Designing a Minibinder for a Nitrospira HEAT Repeat Protein

How can a small protein grip a surface where oily and charged side chains lie side by side? That is the problem on this HEAT repeat domain-containing protein from an unclassified Nitrospira. Its aromatic rings offer packing surface, but covering the charges around them costs them their water, so a binder generally has to supply polar partners in return.

The target sequence: MVLPLLAKLQDSKTDWIVLTEVAWALGKIPDKRSIQPLYDLDKKLQAIRDPDSAMLKRLKEAVFWAIKQCDTWDQFR

The starting binder, 86 residues long: SREAAARGIKAQIAGMTPRALKSLAIDFRIMAKRRPNFPSKIDLTQIDDPEELRAALQRVVDASSADQLDNIDMAARMDIEEDANQ

Here is the predicted structure of the unmutated complex.
Amino acid sequence: MVLPLLAKLQDSKTDWIVLTEVAWALGKIPDKRSIQPLYDLDKKLQAIRDPDSAMLKRLKEAVFWAIKQCDTWDQFR
Amino acid sequence: SREAAARGIKAQIAGMTPRALKSLAIDFRIMAKRRPNFPSKIDLTQIDDPEELRAALQRVVDASSADQLDNIDMAARMDIEEDANQ
């Protein structure tokens, strides 16, 4: 399950609504393999300057939450 | 403004339970590991006293840039909501 989700996360054609759902799913299945791809996406999102985009905000929230789940789970393995 | 955002976030931190404070400390640890310009590398999750932790978190907020405050505000709101639902 994690590998198909990571493929979708890293596909440049995946729209932000789908990315948001993928990020939430990855956080629900915490796996260390998700940490770097989620962080890479976070860095790209941080470079976008669109303070009024609700879609961007929701995506940033999902990505940060997922990183937190995967990172904290990995630390306590 | 940066100053107004920092004041608002510090007010949120002032109202946090010890559980929410610990959760925000975890958020700062993640930000420090994943974002090179985060203003503090100190792992605040090591602070056991809730009032000492609250003050340390507020000092980091004071040192944060406007972009970092946007991320901190997002994390603080999520921590408060999660704590209220538990």
């Amino acid at each position: 399950m994690v590998l198909p989700l990571l493929a979708k996360l890293q596909d440049s054609k995946t729209d932000w609504i789908v990315l948001t759902e993928v990020a939430w799913a990855l956080g629900k299945i915490p796996d260390k393999r998700s940490i770097q791809p989620l962080y890479d996406l976070d860095k790209k999102l941080q470079a976008i300057r669109d303070p009024d985009s609700a879609m961007l905000k929701r995506l940033k929230e999902a990505v940060f939450w997922a990183i937190k789940q995967c990172d904290t789970w990995d630390q306590f393995r | 403004s940066r100053e107004a955002a920092a004041r608002g976030i510090k007010a949120q931190i002032a109202g946090m339970t010890p559980r929410a404070l610990k959760s925000l400390a975890i958020d700062f640890r993640i930000m420090a590991k994943r974002r090179p310009n985060f203003p503090s590398k100190i792992d605040l999750t090591q602070i056991d006293d809730p009032e000492e932790l609250r003050a340390a978190l507020q000092r980091v907020v004071d040192a944060s840039s406007a972009d970092q405050l946007d991320n901190i505000d997002m994390a603080a709101r999520m921590d408060i909501e999660e704590d209220a639902n538990q």

The starting design meets the target mainly through its second and fourth helices. Each candidate is made from the best design so far, the current lead, and compared with it. All structures and binding effects here are computed estimates, which only experiments could confirm.

Candidate 1. Binder R29, in the second helix, hydrogen-bonds to target Q75. What follows from R29→Y? Prediction: The candidate ranks better and becomes the current lead. Tyrosine keeps a hydrogen bond to Q75 and also lies against target F76, while binder S23 gains a backbone hydrogen bond to target K68. The likely advantage is a side chain that combines a polar tip with a broad packing face.

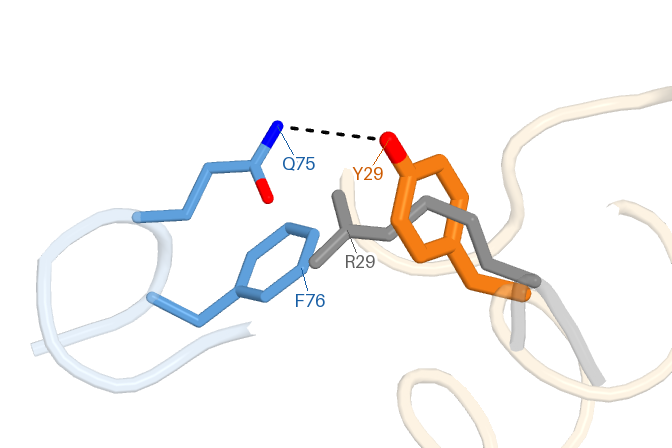
R29→Y beside target Q75 and F76, with the old side chain gray, the new one orange and target residues blue, as in all close-ups. Each close-up shows one of several predicted models, with close polar atoms joined by dashes; a bond that most other predictions lack is treated as absent in the text.

Candidate 2. In the same binder helix, D27 rests against target F64 and K68 and forms a salt bridge with the lysine, while K33 pairs with target D71. What does D27→A + K33→H do? Prediction: The pair is strongly disfavored by the calculation, and no reliable bound arrangement emerges. Alanine has no charge and histidine is usually neutral, so lost charge pairing is a plausible cause, though the mutations cannot be judged separately.

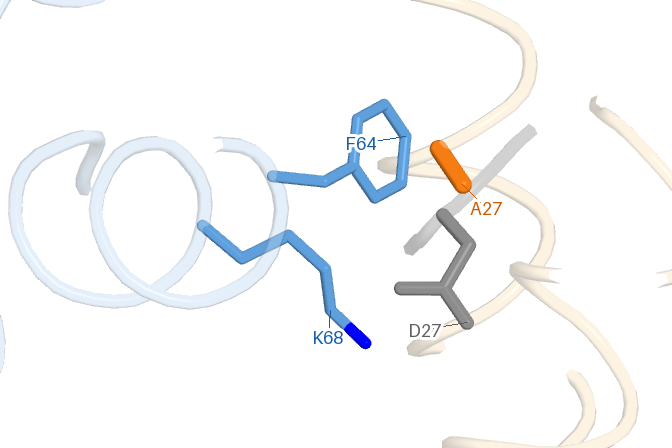
D27→A with target F64 and K68.

Candidate 3. Binder Y29 touches target Q75 and F76, and binder M78, in the fourth helix, lies against target E61 and W65. How does Y29→E + M78→N fare? Prediction: It ranks far worse, and the binder cannot be placed with confidence. Both mutations put a smaller, more polar side chain next to a target ring, which may sacrifice packing on both helices. Either could be responsible.

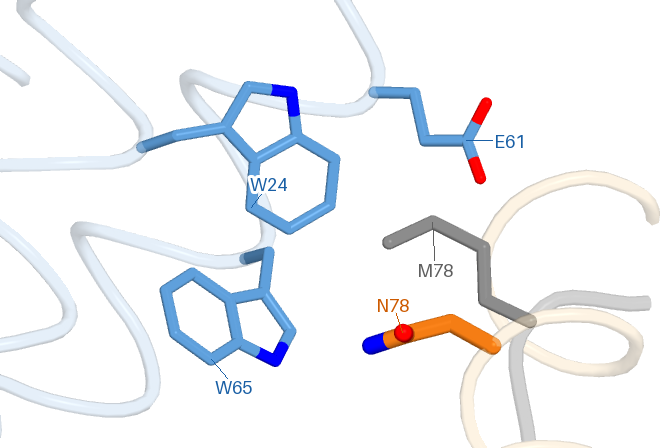
M78→N with target W24, E61 and W65.

Candidate 4. What happens with D27→M alone, at the binder aspartate that touches target F64 and pairs with target K68? Prediction: The mutation is predicted to be strongly deleterious, again leaving no trustworthy model of the complex. Methionine could in principle pack against a phenylalanine, but it cannot balance a lysine's charge. The inference is that this position needs its small, acidic side chain, which also fits candidate 2.

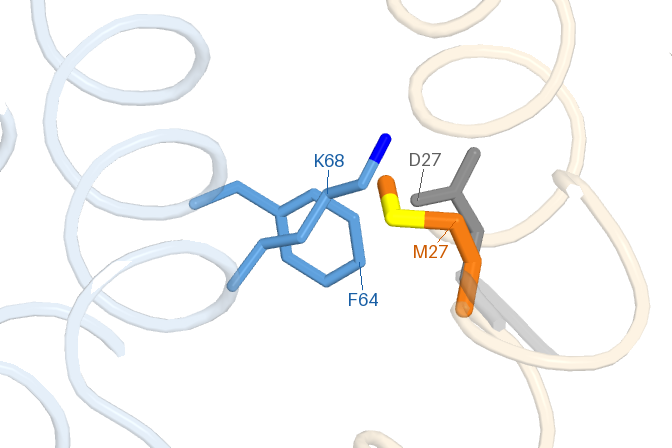
D27→M with target F64 and K68.

Candidate 5. Binder R34, at the end of the second helix, leans on target Y39, makes a backbone hydrogen bond to it and forms a salt bridge with target D71. Binder I42, in a loop, has no lasting target contact. What comes of R34→Y + I42→E? Prediction: This candidate is superior by the score, and both mutations pass into the current lead. Y34 nestles against target I35, Y39, I67 and D71, keeps the backbone bond and replaces the salt bridge with a hydrogen bond to D71. E42 stays off the target. Broader packing by the ring is an attractive explanation, but neither mutation is tested alone.

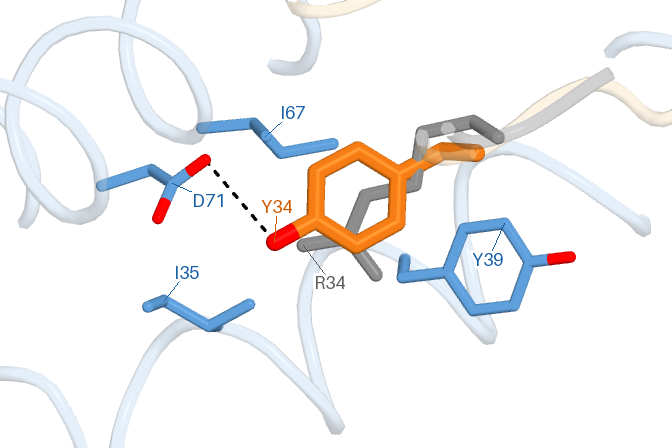
R34→Y with target I35, Y39, I67 and D71.

Candidate 6. Binder I26, in the second helix, now contacts target K68 and F76, and binder E82, in the fourth, hydrogen-bonds to target W65. Where does I26→V + E82→A rank? Prediction: It is inferior by the score. Valine, one carbon shorter, still reaches K68 but no longer F76, and alanine gives up the bond to W65. Either loss, or both, may account for the decline.

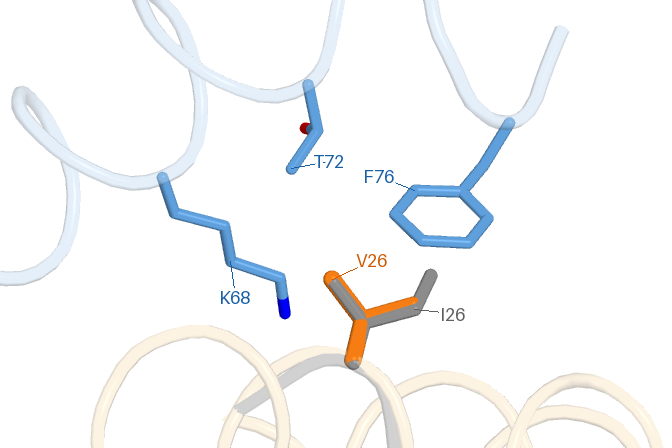
I26→V with target K68, T72 and F76.

Candidate 7. The binder's Q46 sits in a loop and makes no consistent contact with the target. What is the effect of Q46→E? Prediction: The mutation is predicted to be about neutral, and the current lead stands. Glutamate finds no partner on the target either, so the added charge probably just faces water.

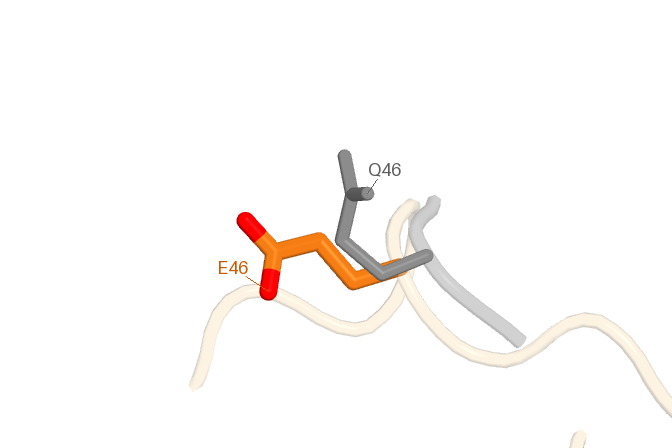
Binder Q46→E, with no target residue near enough to draw.

Candidate 8. Binder S65 is another loop residue without a regular target partner. How does the calculation treat S65→D? Prediction: The ranking is essentially unchanged, and the mutation is not kept. Aspartate likewise stays clear of the target, which suggests that this loop position tolerates a negative charge without profiting from it.

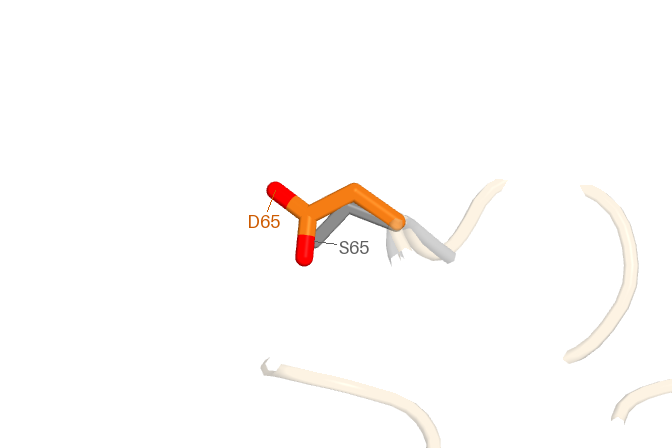
Binder S65→D, with no target residue close by.

Candidate 9. Binder F38, in the loop after the second helix, also lacks a persistent target contact. What should we expect from F38→W? Prediction: The calculation favors it, and W38 joins the current lead. Tryptophan makes no stable contact with the target, so the interface does not explain the gain. The larger ring might steady the binder's own loop, but that is conjecture.

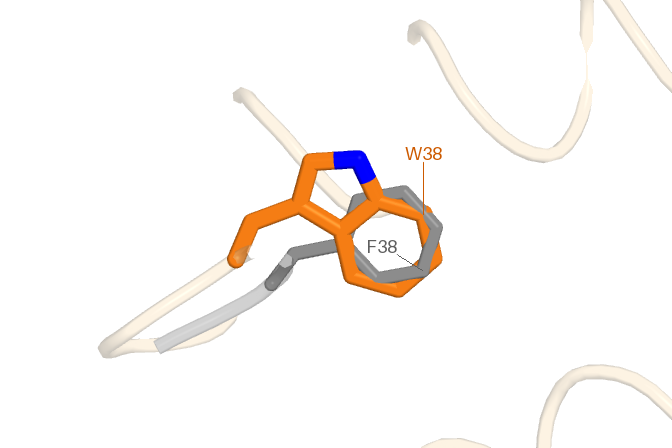
F38→W, with no target residue within drawing range.

Candidate 10. In the current lead, binder Y29 lies against target T72 and F76, and binder N71, in the fourth helix, hydrogen-bonds to target Q46. What does Y29→Q + N71→D bring? Prediction: The candidate ranks worse. Q29 only grazes target Q75, and the new aspartate hardly reaches target Q46. Binder I26 also loses target F76, and binder I30 loses target D71 and T72. The tyrosine may help seat its neighbors, although the mutation at binder position 71 could contribute too.

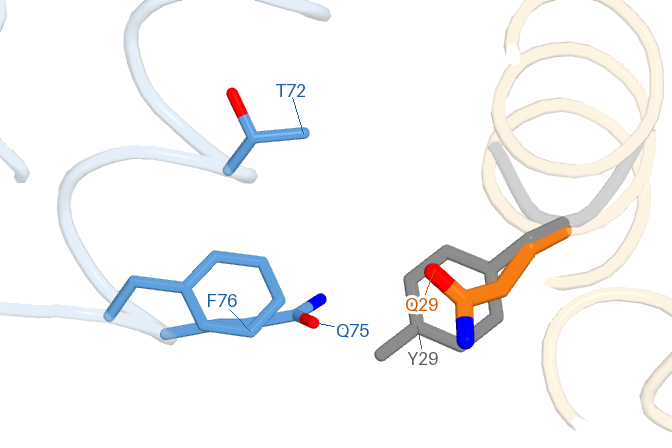
Y29→Q with target T72, Q75 and F76.

Candidate 11. Binder Q46 is still not engaged with the target. What does Q46→E do now that W38 is present? Prediction: Once more the result is about level, and glutamine stays. The glutamate again has no target partner, consistent with a position indifferent to this change in charge.

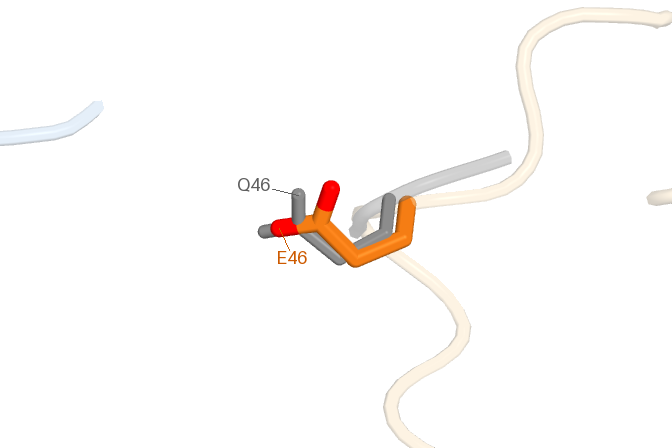
Binder Q46→E in the W38 background, with no target residue near enough to show.

Candidate 12. Binder R35, in the loop just beyond Y34, forms a salt bridge with target D42. How does R35→E compare? Prediction: The reversal of charge is predicted to be deleterious. E35 holds no contact with the target, and neighboring Y34 loses its packing on target I67 and its hydrogen bond to target D71. The missing salt bridge is the likely cause, perhaps compounded by repulsion between the two acids.

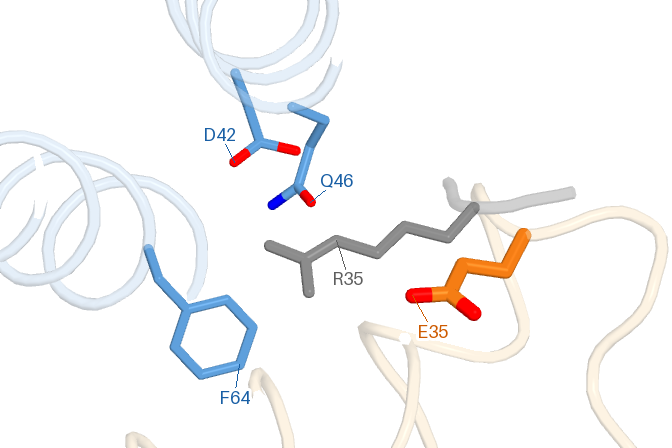
R35→E with target D42, Q46 and F64.

Candidate 13. What does Y29→R, restoring the binder's original residue, do where the tyrosine covers target T72 and F76? Prediction: The reversion is inferior by the score. Arginine merely brushes target Q75, and binder S23 loses its backbone bond to target K68, while binder I26 and I30 part from target F76 and T72, respectively. This single mutation supports the idea that the ring holds a whole stretch of helix against the target.

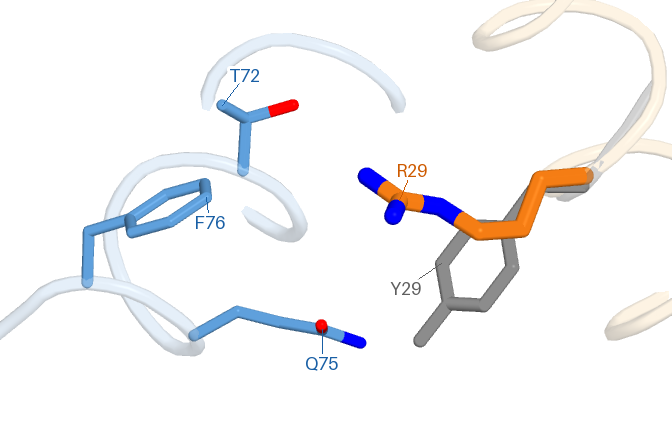
Y29→R with target T72, Q75 and F76.

Candidate 14. Binder M78 rests on target E61 and W65. What is the outcome of M78→L? Prediction: The calculation has no clear preference, so methionine remains. Leucine keeps the contact with E61 but not with W65, suggesting that this particular contact with the tryptophan is dispensable when the side chain stays hydrophobic.

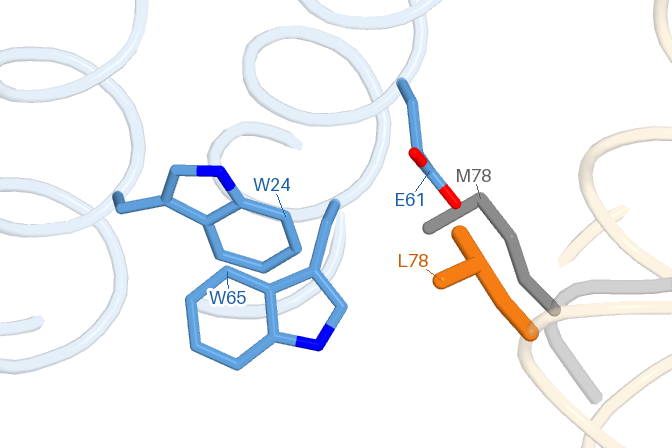
M78→L with target W24, E61 and W65.

Candidate 15. Return to binder R35 and its salt bridge with target D42. What about R35→S? Prediction: Serine is disfavored by the calculation. It is short and uncharged, and forms no lasting target contact. Since a neutral replacement also ranks worse, repulsion alone is unlikely to explain candidate 12; the salt bridge itself appears to matter.

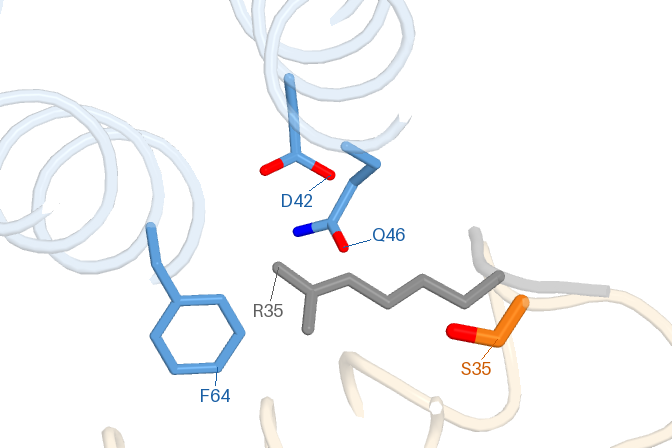
R35→S with target D42, Q46 and F64.

Candidate 16. Binder I26 now sits against target K68, T72 and F76. With a lysine and a phenylalanine both nearby, how does I26→D fare? Prediction: It ranks far worse. Aspartate establishes no contact, even with K68. Binder S23 loses its hydrogen bonds to that lysine, and binder Y29 comes off F76. This position probably needs nonpolar bulk, a reading that also fits the shorter valine in candidate 6.

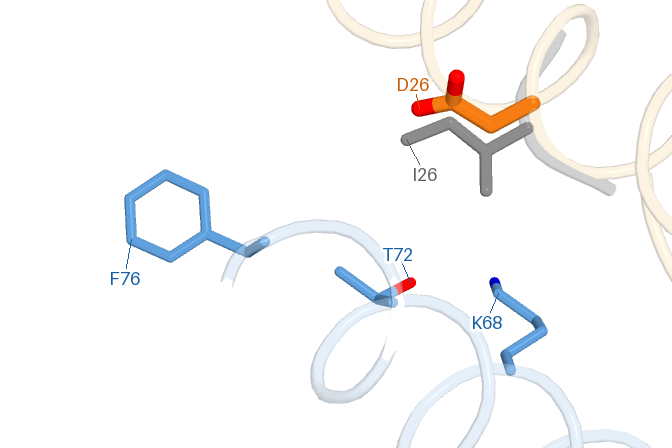
I26→D with target K68, T72 and F76.

Candidate 17. Binder Y29 packs against target T72 and F76, whereas N85, near the binder's C-terminus, has no settled target contact. What results from Y29→R + N85→Q? Prediction: The pair ranks worse. Q85 stays off the target, R29 scarcely meets target Q75, and binder S23, I26 and I30 lose the same contacts as in candidate 13. That match points to removal of the tyrosine as the likely cause.

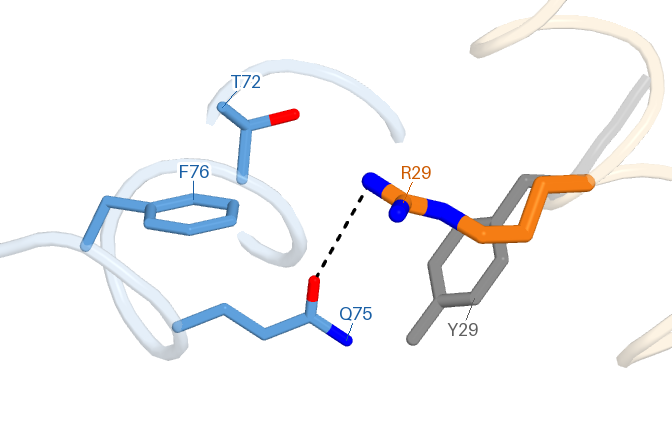
Y29→R, from the candidate also carrying N85→Q, with target T72, Q75 and F76.

The best design overall is candidate 9, carrying R29→Y + R34→Y + F38→W + I42→E. It ranks far better than the starting binder, and its interface is predicted with confidence.

The final sequence: SREAAARGIKAQIAGMTPRALKSLAIDFYIMAKYRPNWPSKEDLTQIDDPEELRAALQRVVDASSADQLDNIDMAARMDIEEDANQ

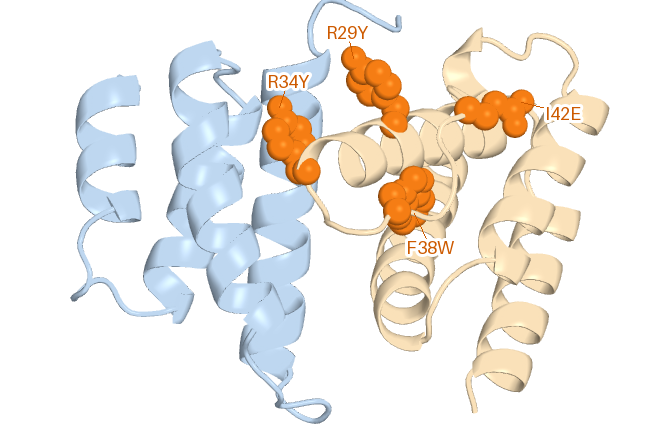
The whole final complex, with the target pale blue, the binder pale orange and side chains that differ from the start as orange spheres.

So what does this target want from a binder? The predictions favor a second helix that lays nonpolar surface across target F64, K68, T72 and F76, using binder I26, I30 and M31 and a tyrosine at 29. They favor complementary charges alongside, above all binder D27 for target K68 and binder R35 for target D42, with binder K33 also pairing with target D71. Binder Y34, against target I35, Y39, I67 and D71, is favored together with E42, and W38 is favored for reasons the contacts leave open.

On the binder's fourth helix, methionine or leucine suits position 78. In the model, binder M74 covers target K60, E61 and F64, while binder D67, N71, D79 and E82 supply polar partners for target R49, Q46, K68 and W65, respectively, though none of these is tested alone. Acidic residues at binder loop positions 46 and 65 make little predicted difference. The calculations argue against putting an acid at binder position 26, trading the ring at 29 for a flexible polar side chain, or removing the charge at 27 or 35.